# Mutating an antibody Fv against the chaperone modulator CbpM

The target was the chaperone modulator CbpM from Flavobacteriaceae.

Target sequence: MERTDLIPVKLVCKHYKVPVAFINRLKEFQLIELKAYKGTFFIHNKELIKVEKIVRLHYDLDINIEGIDAIYNLLEQVYALRQEIRMLHNRLRLYEDL

Starting Fv, with each chain numbered sequentially: VH: EVQLVESGGGVVQPGRSLRLSCAASGFTVSSYDMHWVRQAPGKGPEWVAVILTFAGRKHSADSVKGRFTISRDNSFNTLYLQMNSLGPEDTAVYYCARESPYDFRGYRGGYIEFWGQGTLVTVSS VL: QSVLTQPPSVSGAPGQRVTISCTGSSSVNLGDNDVHWYQQLPGRAPKLLIFDDNKRPSGVPDRFSGSKSGTSASLAITGLQTEDEAYYYCQSDDDDTNDPVFGGGTKVTVL

Folding the sequences together gives this model.
């Protein structure tokens, strides 16, 4: 029985009509994770949204993989800063609530 | 019911252009990956082009790249194939085809589920 | 030139079993790609017969079956009938581009 949360890379490539080499480059940049199982590679279904967005950035907006990597590094920084702001606001509310 | 009806075929001279149409009914063309597939007399099918649901992304076979362009008009639920610089090697019956939707949970998808009846294109002097 | 290899023809008497092979190439590994089969009656468009190696769509008789072993696929027709006289094509995908690729076809003749 195949795990339902892992999808063969080949099938993802068929769906989006992208070369397997493109997915391998995304792995090289650590933009996605691949899982090896019985000599073939799989991707977790939760990563499909990210793959779809990357395909749009690359093929629709002509952003190379290096630029996409920079975009995602910046997005991670924005997310971390927003979480930090949220934590600081929660600490301030403790002092403002009597 | 799903129906695909091709039109626009005919006899043309080498170097000329032709536009094929595929009227779809029973489904919305923008909801499926749509293909053109051709079949030369006495030969097996040859894939020509696809337009994806994903972002309207287009892809074509190397044999027609730069000469043929797939497109769709969602208002008329119609698929098109613009064929430029036609040569004798392009003589074939051209089929409009609908690819099955992908089911990642069952690892299914990527086969041609429905074919139209075809329209004949003959390129001769 | 066809990337998938099929025999040009096979024949059988009514009631017999025939098989049609489909062999990949260096660019199309059938072990890694699904195989689909289409029937084309004379003067008609192709029609889906078998998908995902061995599954039948609704309306296809169970005398048609598909199988795949290693890098070779096979379509079997049991209980051969005169209306089975047609061309049969296998289809798979290019390993790198995922472009659909078809076999050259096999004519089934009912004797």

Every structure and change in binding described here came from a computational model, and none was observed experimentally.

## 1. Heavy-chain R57K

The first mutation replaced Arg57 in CDR-H2 with lysine, another long, basic residue. The starting design had no reliable placement on the target, so the arginine had no known partners.

The variant underperformed in silico, and the starting design remained the current lead. The placement was still uncertain, leaving no contacts to explain the difference.

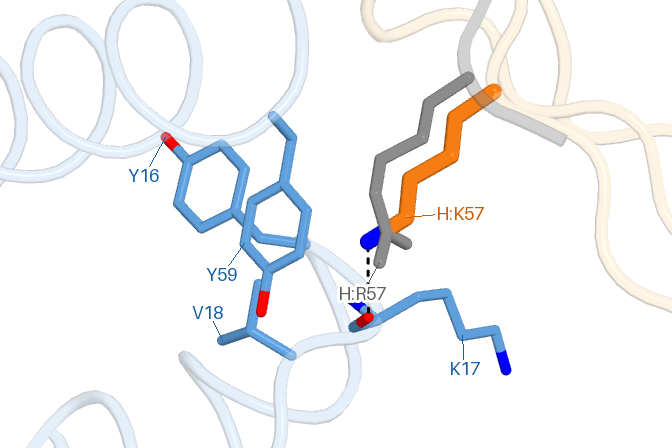
Heavy-chain R57K near target Tyr16, Lys17, Val18 and Tyr59, with the old side chain in gray, the new one in orange and target residues in blue. Each close-up shows one of several predicted models, with close polar atoms joined by dashes; the description keeps to bonds found in a majority of the models.

## 2. Heavy-chain F104V

This step exchanged the aromatic ring of Phe104 in CDR-H3, whose contacts were likewise unknown, for a small, branched valine.

The mutation was predicted to diminish binding and was dropped. Valine offers less hydrophobic surface, but without a dependable model of the complex that explanation was only a guess.

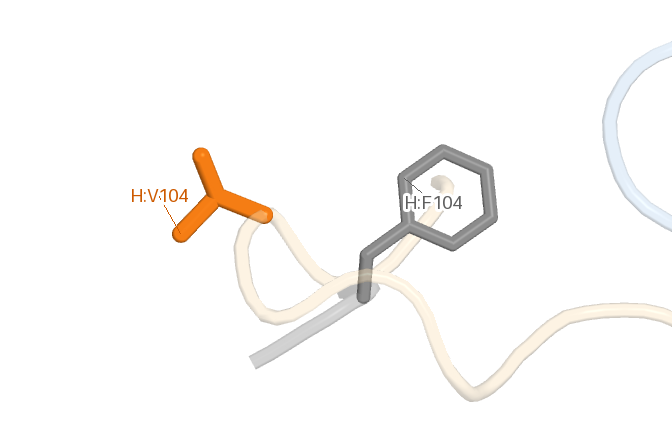
Heavy-chain F104V, with the old binder laid onto the new pose and no target residue close enough to draw.

## 3. Heavy-chain R57E

Glutamate reversed the charge at position 57, where the arginine still had no assignable partners.

This variant was expected to be a weaker binder than the starting design and was set aside. It did not settle on the target either, so the cause could not be traced.

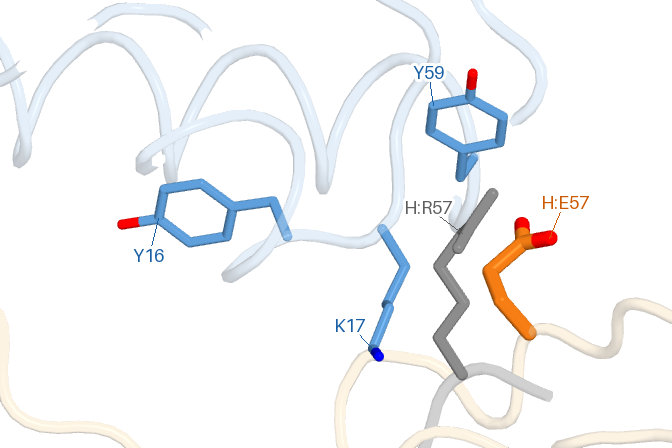
Heavy-chain R57E beside target Tyr16, Lys17 and Tyr59.

## 4. Heavy-chain A55S

Serine added a hydroxyl to Ala55, another CDR-H2 residue without established contacts.

In silico, the variant underperformed the current lead, and alanine stayed. The complex remained too uncertain to show why.

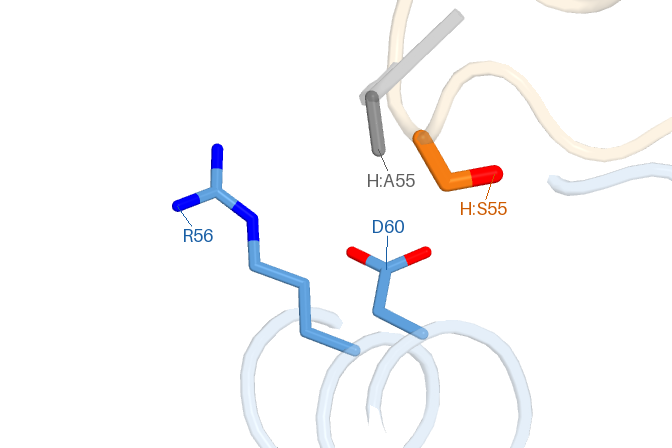
Heavy-chain A55S near target Arg56 and Asp60.

## 5. Heavy-chain H59Q

His59 in CDR-H2, also without known partners, became glutamine, trading a ring for a flexible, neutral amide.

The mutation was predicted to boost binding, and the variant became the current lead. The Fv now took up a credible position, with Gln59 against Lys17 in a loop of the target. The more flexible side chain may have accommodated that lysine better, although there was no trustworthy earlier structure for comparison.

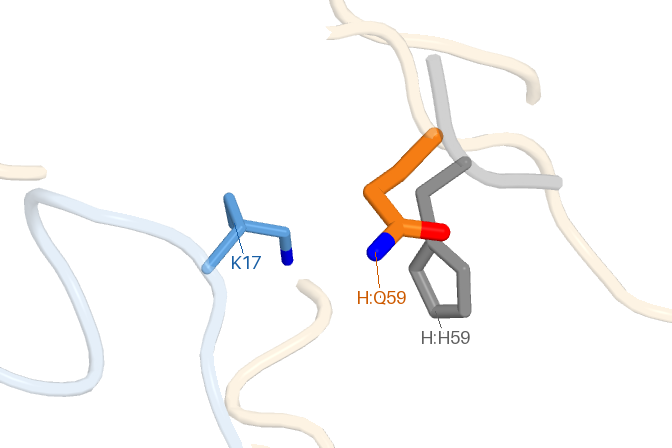
Heavy-chain H59Q next to target Lys17.

## 6. Heavy-chain R57L

In the current lead, Arg57 hydrogen-bonded to the backbone of target Tyr16 and Lys17 and rested against target Tyr59. This step replaced it with leucine.

The variant was expected to be a far weaker binder and was discarded. The model could no longer place the Fv with confidence. Leucine is shorter and purely hydrophobic, which suggested that this edge of the target loop preferred a long side chain with a positive tip.

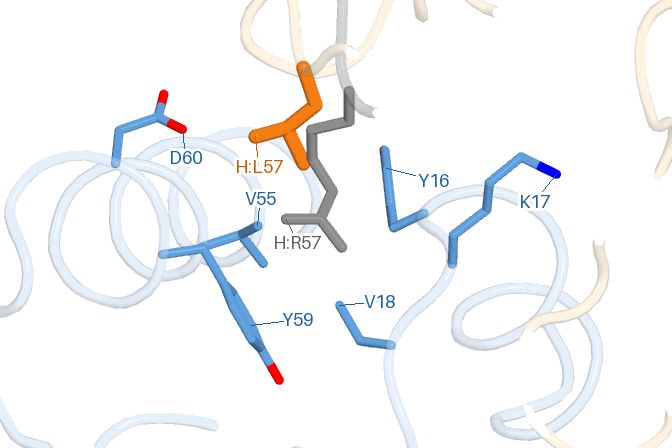
Heavy-chain R57L with target Tyr16, Lys17, Val18, Val55, Tyr59 and Asp60.

## 7. Heavy-chain Y102I and Y107R

Two CDR-H3 tyrosines changed together. Tyr102, which became isoleucine, had lain against target Leu11, Lys14 and His15 on a helix. Tyr107, which became arginine, had hydrogen-bonded to the backbone of target Leu6 and touched target Pro8 and Phe42.

The double mutant outperformed the current lead in silico, and both mutations were carried forward. Ile102 and Arg107 kept their predecessors' partners, and Arg107 also reached the backbone of target Arg3. Heavy-chain Phe104 gained contact with target Val12, while light-chain Asp96 met target Pro19 and formed a backbone hydrogen bond with target Val20. Light-chain Asp93 lost its packing against target Lys14. The Fv may have seated better along the helix, but neither mutation could be credited alone.

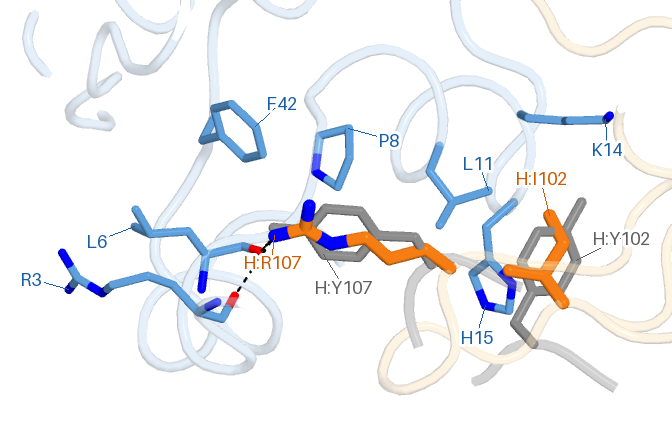
Heavy-chain Y102I and Y107R among target Arg3, Leu6, Pro8, Leu11, Lys14, His15 and Phe42.

## 8. Heavy-chain R57K

Lysine was introduced into the current lead, where Arg57 still bonded to the backbone of target Tyr16 and Lys17 and leaned on target Tyr59.

The mutation was predicted to diminish binding, so arginine was retained. Lys57 kept the Lys17 bond and the Tyr59 contact but no longer bonded to Tyr16. Hydrogen bonds from the light-chain Thr97 backbone to target Lys17, and from light-chain Asn98 to the target Lys10 backbone, also disappeared. In this background, arginine's broader guanidinium group may have helped steady the wider interface.

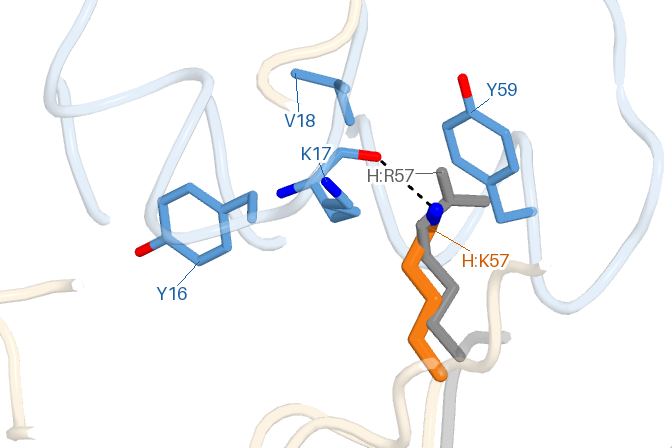
Heavy-chain R57K alongside target Tyr16, Lys17, Val18 and Tyr59.

## 9. Heavy-chain L52A

Leu52 in CDR-H2, which pressed against target Tyr16 and Lys17, was cut back to alanine.

The resulting Fv was expected to be a stronger binder and took over as the current lead. Ala52 touched only Lys17, whose surroundings changed considerably. That lysine gave up its hydrogen bonds to the backbone of light-chain Thr97 and Asn98 and formed salt bridges with heavy-chain Asp33 and Glu99. Heavy-chain Gln59 switched from packing against it to bonding with its backbone. The leucine had probably been obstructing the lysine's route to acidic partners already present in the heavy chain.

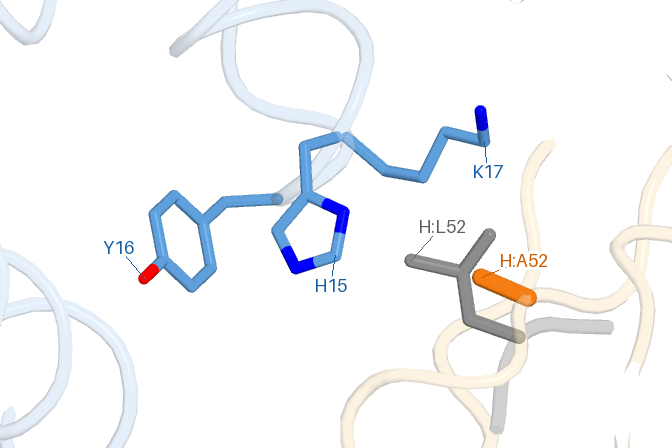
Heavy-chain L52A by target His15, Tyr16 and Lys17.

## 10. Heavy-chain F54I and light-chain D94K

Heavy-chain Phe54 in CDR-H2, which covered target Tyr16, Glu52, Val55 and Arg56, became isoleucine. Light-chain Asp94 in CDR-L3, whose backbone hydrogen-bonded to target Lys10, became lysine.

Predicted binding was essentially unchanged, and neither mutation was kept. Ile54 shifted toward target His15, Tyr16 and Glu52, while heavy-chain Ala55 picked up target Arg56 and heavy-chain Asp33 packed against target Lys17. Heavy-chain Arg57 and Gln59 lost their bonds to target Tyr16 and Lys17, respectively, and heavy-chain Arg107 left target Phe42. These gains and losses may have balanced. Light-chain Lys94 preserved the bond to Lys10, plausibly because it depended only on the backbone.

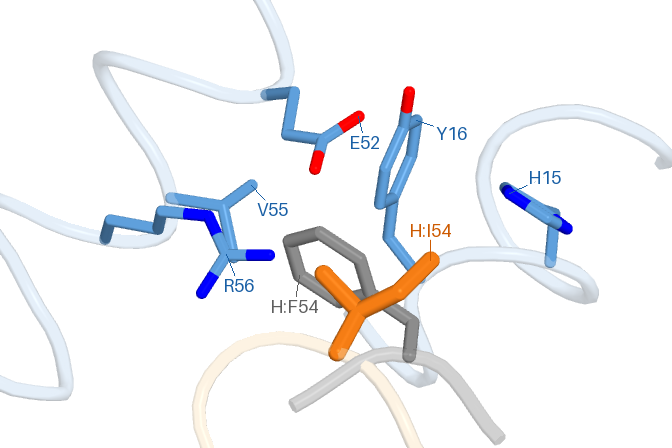
Heavy-chain F54I with target His15, Tyr16, Glu52, Val55 and Arg56.

## 11. Heavy-chain G110F and light-chain N98G

Phenylalanine replaced heavy-chain Gly110 in CDR-H3, whose backbone hydrogen-bonded to target Lys14. At the same time, glycine replaced light-chain Asn98 in CDR-L3, which bonded to both the side chain and backbone of target Lys10 and lay against Lys14.

The pair underperformed badly in silico and was abandoned. No reliable binding arrangement remained. A ring at position 110 could have crowded Lys14, while glycine at 98 removed a polar side chain from the same helix face. Either or both could have been responsible.

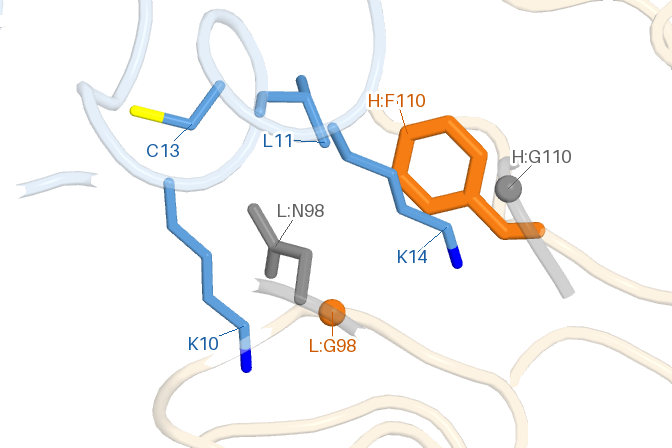
Heavy-chain G110F and light-chain N98G around target Lys10, Leu11, Cys13 and Lys14.

## 12. Heavy-chain R57K

This step put lysine at position 57 with Ala52 now present. The arginine had retained its bonds to the backbone of target Tyr16 and Lys17 and its contact with target Tyr59.

The variant performed on a par with the current lead in silico and was not adopted. Lys57 simply packed against target Lys17, as heavy-chain Gln59 now did too. Arginine's hydrogen bonds thus appeared dispensable here, perhaps because the salt bridges gained in step 9 helped hold the target loop.

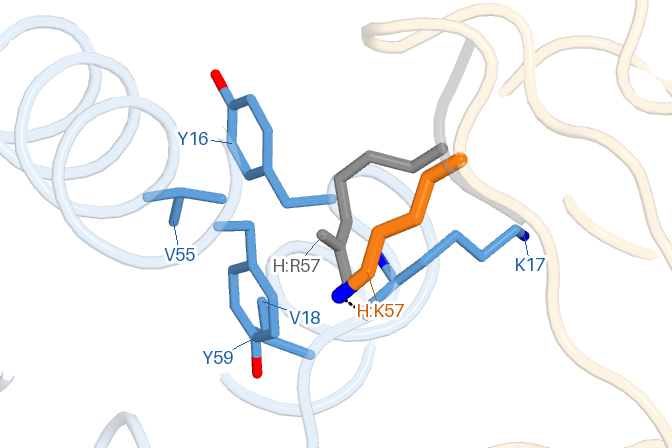
Heavy-chain R57K near target Tyr16, Lys17, Val18, Val55 and Tyr59.

## 13. Heavy-chain R57K and light-chain D94E

Lysine again replaced heavy-chain Arg57 at its site beside target Tyr16, Lys17 and Tyr59. Light-chain Asp94, bonded through its backbone to target Lys10, was lengthened to glutamate.

The combination was expected to bind about as well as the current lead, which stayed in place. Heavy-chain Lys57 and Gln59 packed against target Lys17, and light-chain Glu94 kept the backbone bond. Heavy-chain Glu99 lost its salt bridge to Lys17, suggesting that this particular pairing was not essential.

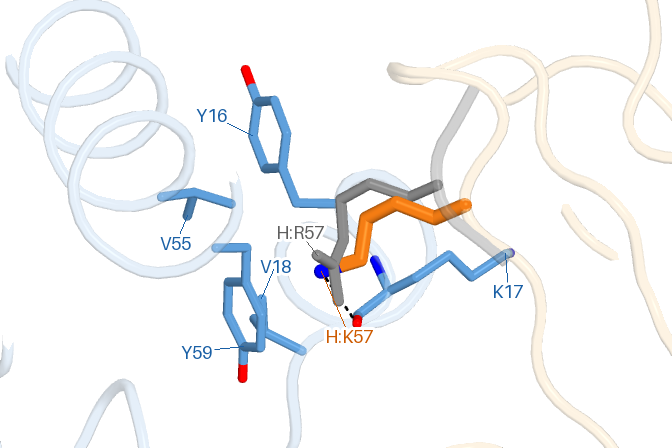
Heavy-chain R57K beside target Tyr16, Lys17, Val18, Val55 and Tyr59.

## 14. Light-chain D96G

Glycine removed the side chain of Asp96 in CDR-L3. This aspartate had touched target Pro19 and hydrogen-bonded to the backbone of target Val20 and Ala21, while its own backbone also bonded to Val20.

The mutation was predicted to diminish binding and was not retained. Gly96 kept only the backbone bond, and new packing between heavy-chain Asp33 and target Lys17 apparently did not compensate. Val20 and Ala21 begin a helix, where exposed backbone NH groups favor a negatively charged acceptor. The aspartate had probably been capping that helix.

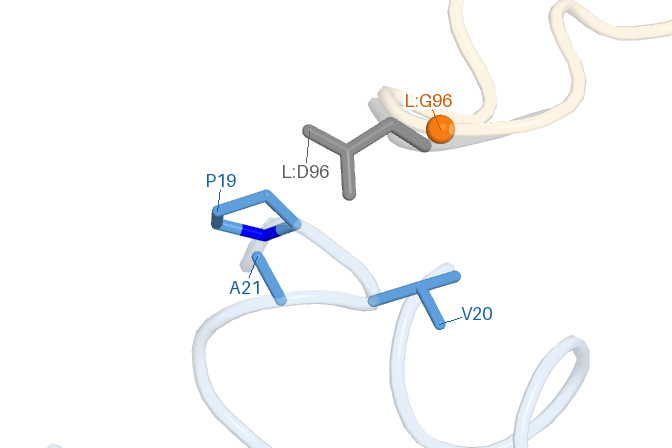
Light-chain D96G next to target Pro19, Val20 and Ala21.

## 15. Light-chain D94E

Glutamate was tested alone at position 94, where aspartate's only contact was its backbone bond to target Lys10.

No appreciable change in binding was predicted, and aspartate stayed. Glu94 made the same bond. Together with step 10, this suggested that the side chain's length and charge mattered little.

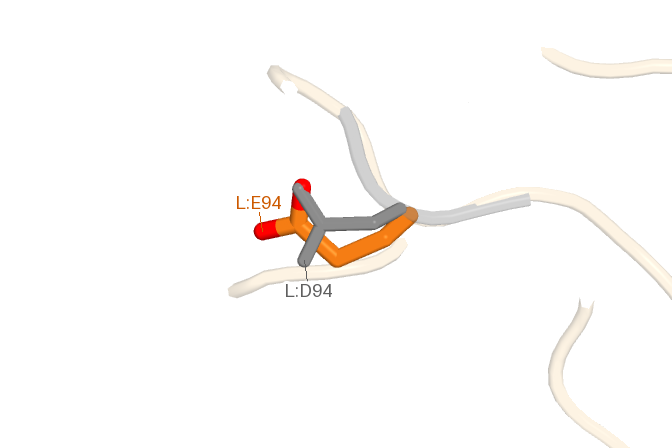
Light-chain D94E, with no target residue close enough to draw.

## 16. Heavy-chain R57K and R107G

Lysine replaced Arg57, the partner of target Tyr16, Lys17 and Tyr59, and glycine replaced Arg107. The latter had bonded to the backbone of target Arg3 and Leu6 and lain against target Pro8 and Phe42, but it also sat near Arg3's positive charge.

The variant roughly matched the current lead in silico, and neither mutation was carried forward. Lys57 bonded to the Lys17 backbone and packed against Lys17 and Tyr59, with heavy-chain Gln59 also touching Lys17. Gly107 merely grazed target Leu11. Relief of charge repulsion may have offset the lost contacts, or those contacts may have contributed little.

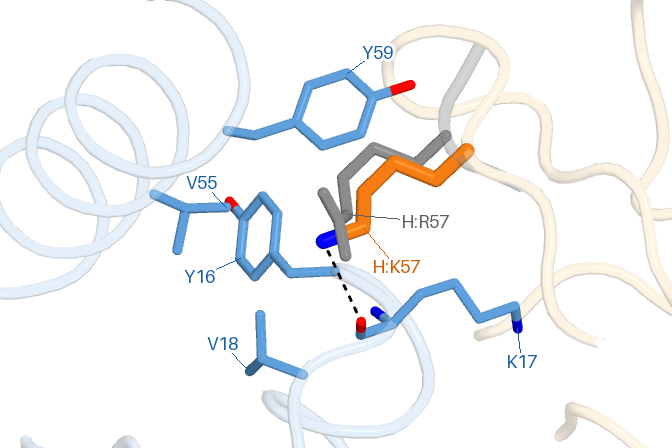
Heavy-chain R57K with target Tyr16, Lys17, Val18, Val55 and Tyr59.

## The best design and what the target favors

The best design emerged at step 9, carrying heavy-chain L52A, H59Q, Y102I and Y107R. It was expected to be a much stronger binder than the starting Fv, although its modelled interface was only moderately confident.

Final sequence: VH: EVQLVESGGGVVQPGRSLRLSCAASGFTVSSYDMHWVRQAPGKGPEWVAVIATFAGRKQSADSVKGRFTISRDNSFNTLYLQMNSLGPEDTAVYYCARESPIDFRGRRGGYIEFWGQGTLVTVSS VL: QSVLTQPPSVSGAPGQRVTISCTGSSSVNLGDNDVHWYQQLPGRAPKLLIFDDNKRPSGVPDRFSGSKSGTSASLAITGLQTEDEAYYYCQSDDDDTNDPVFGGGTKVTVL

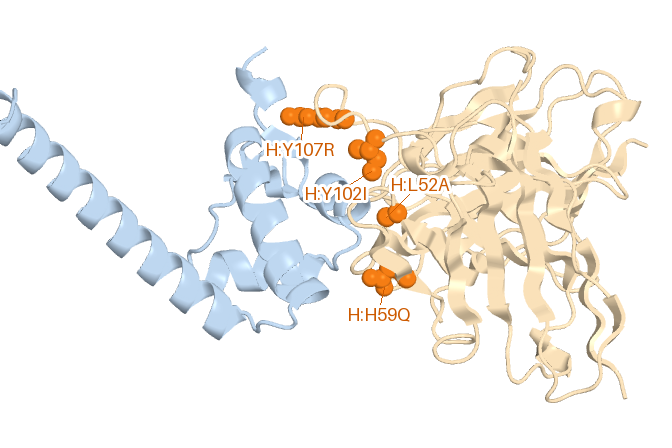
The whole final complex, with the target in pale blue, the binder in pale orange and side chains that differ from the start as orange spheres.

The predictions favored a roomy, acidic site for target Lys17, with a small residue at heavy-chain 52, glutamine at 59, and Asp33 and Glu99 within reach. Heavy-chain 57 suited a long, basic side chain. Arginine was the most dependable, and lysine matched it only once Ala52 was present.

Hydrophobic contact came from heavy-chain Ile102 on the target's Leu11–His15 helix, Phe104 against target Ile7, Leu11, Val12, His15 and Leu48, and Phe54 near target Tyr16 and Val55. On the polar side, light-chain Asp96 suited the helix start at target Val20 and Ala21. Target Lys10 and Lys14 were met by light-chain Asn33, Asp93 and Asn98 and by backbone groups, including that of heavy-chain Gly110. Light-chain 94 and heavy-chain 107 appeared tolerant of change.

The predictions argued against leucine at heavy-chain 52 or 57, removing the light-chain Asp96 side chain, and combining a bulky heavy-chain 110 with glycine at light-chain 98. Heavy-chain F104V, R57E and A55S were also disfavored, though they were tested only before the Fv had a dependable position on the target.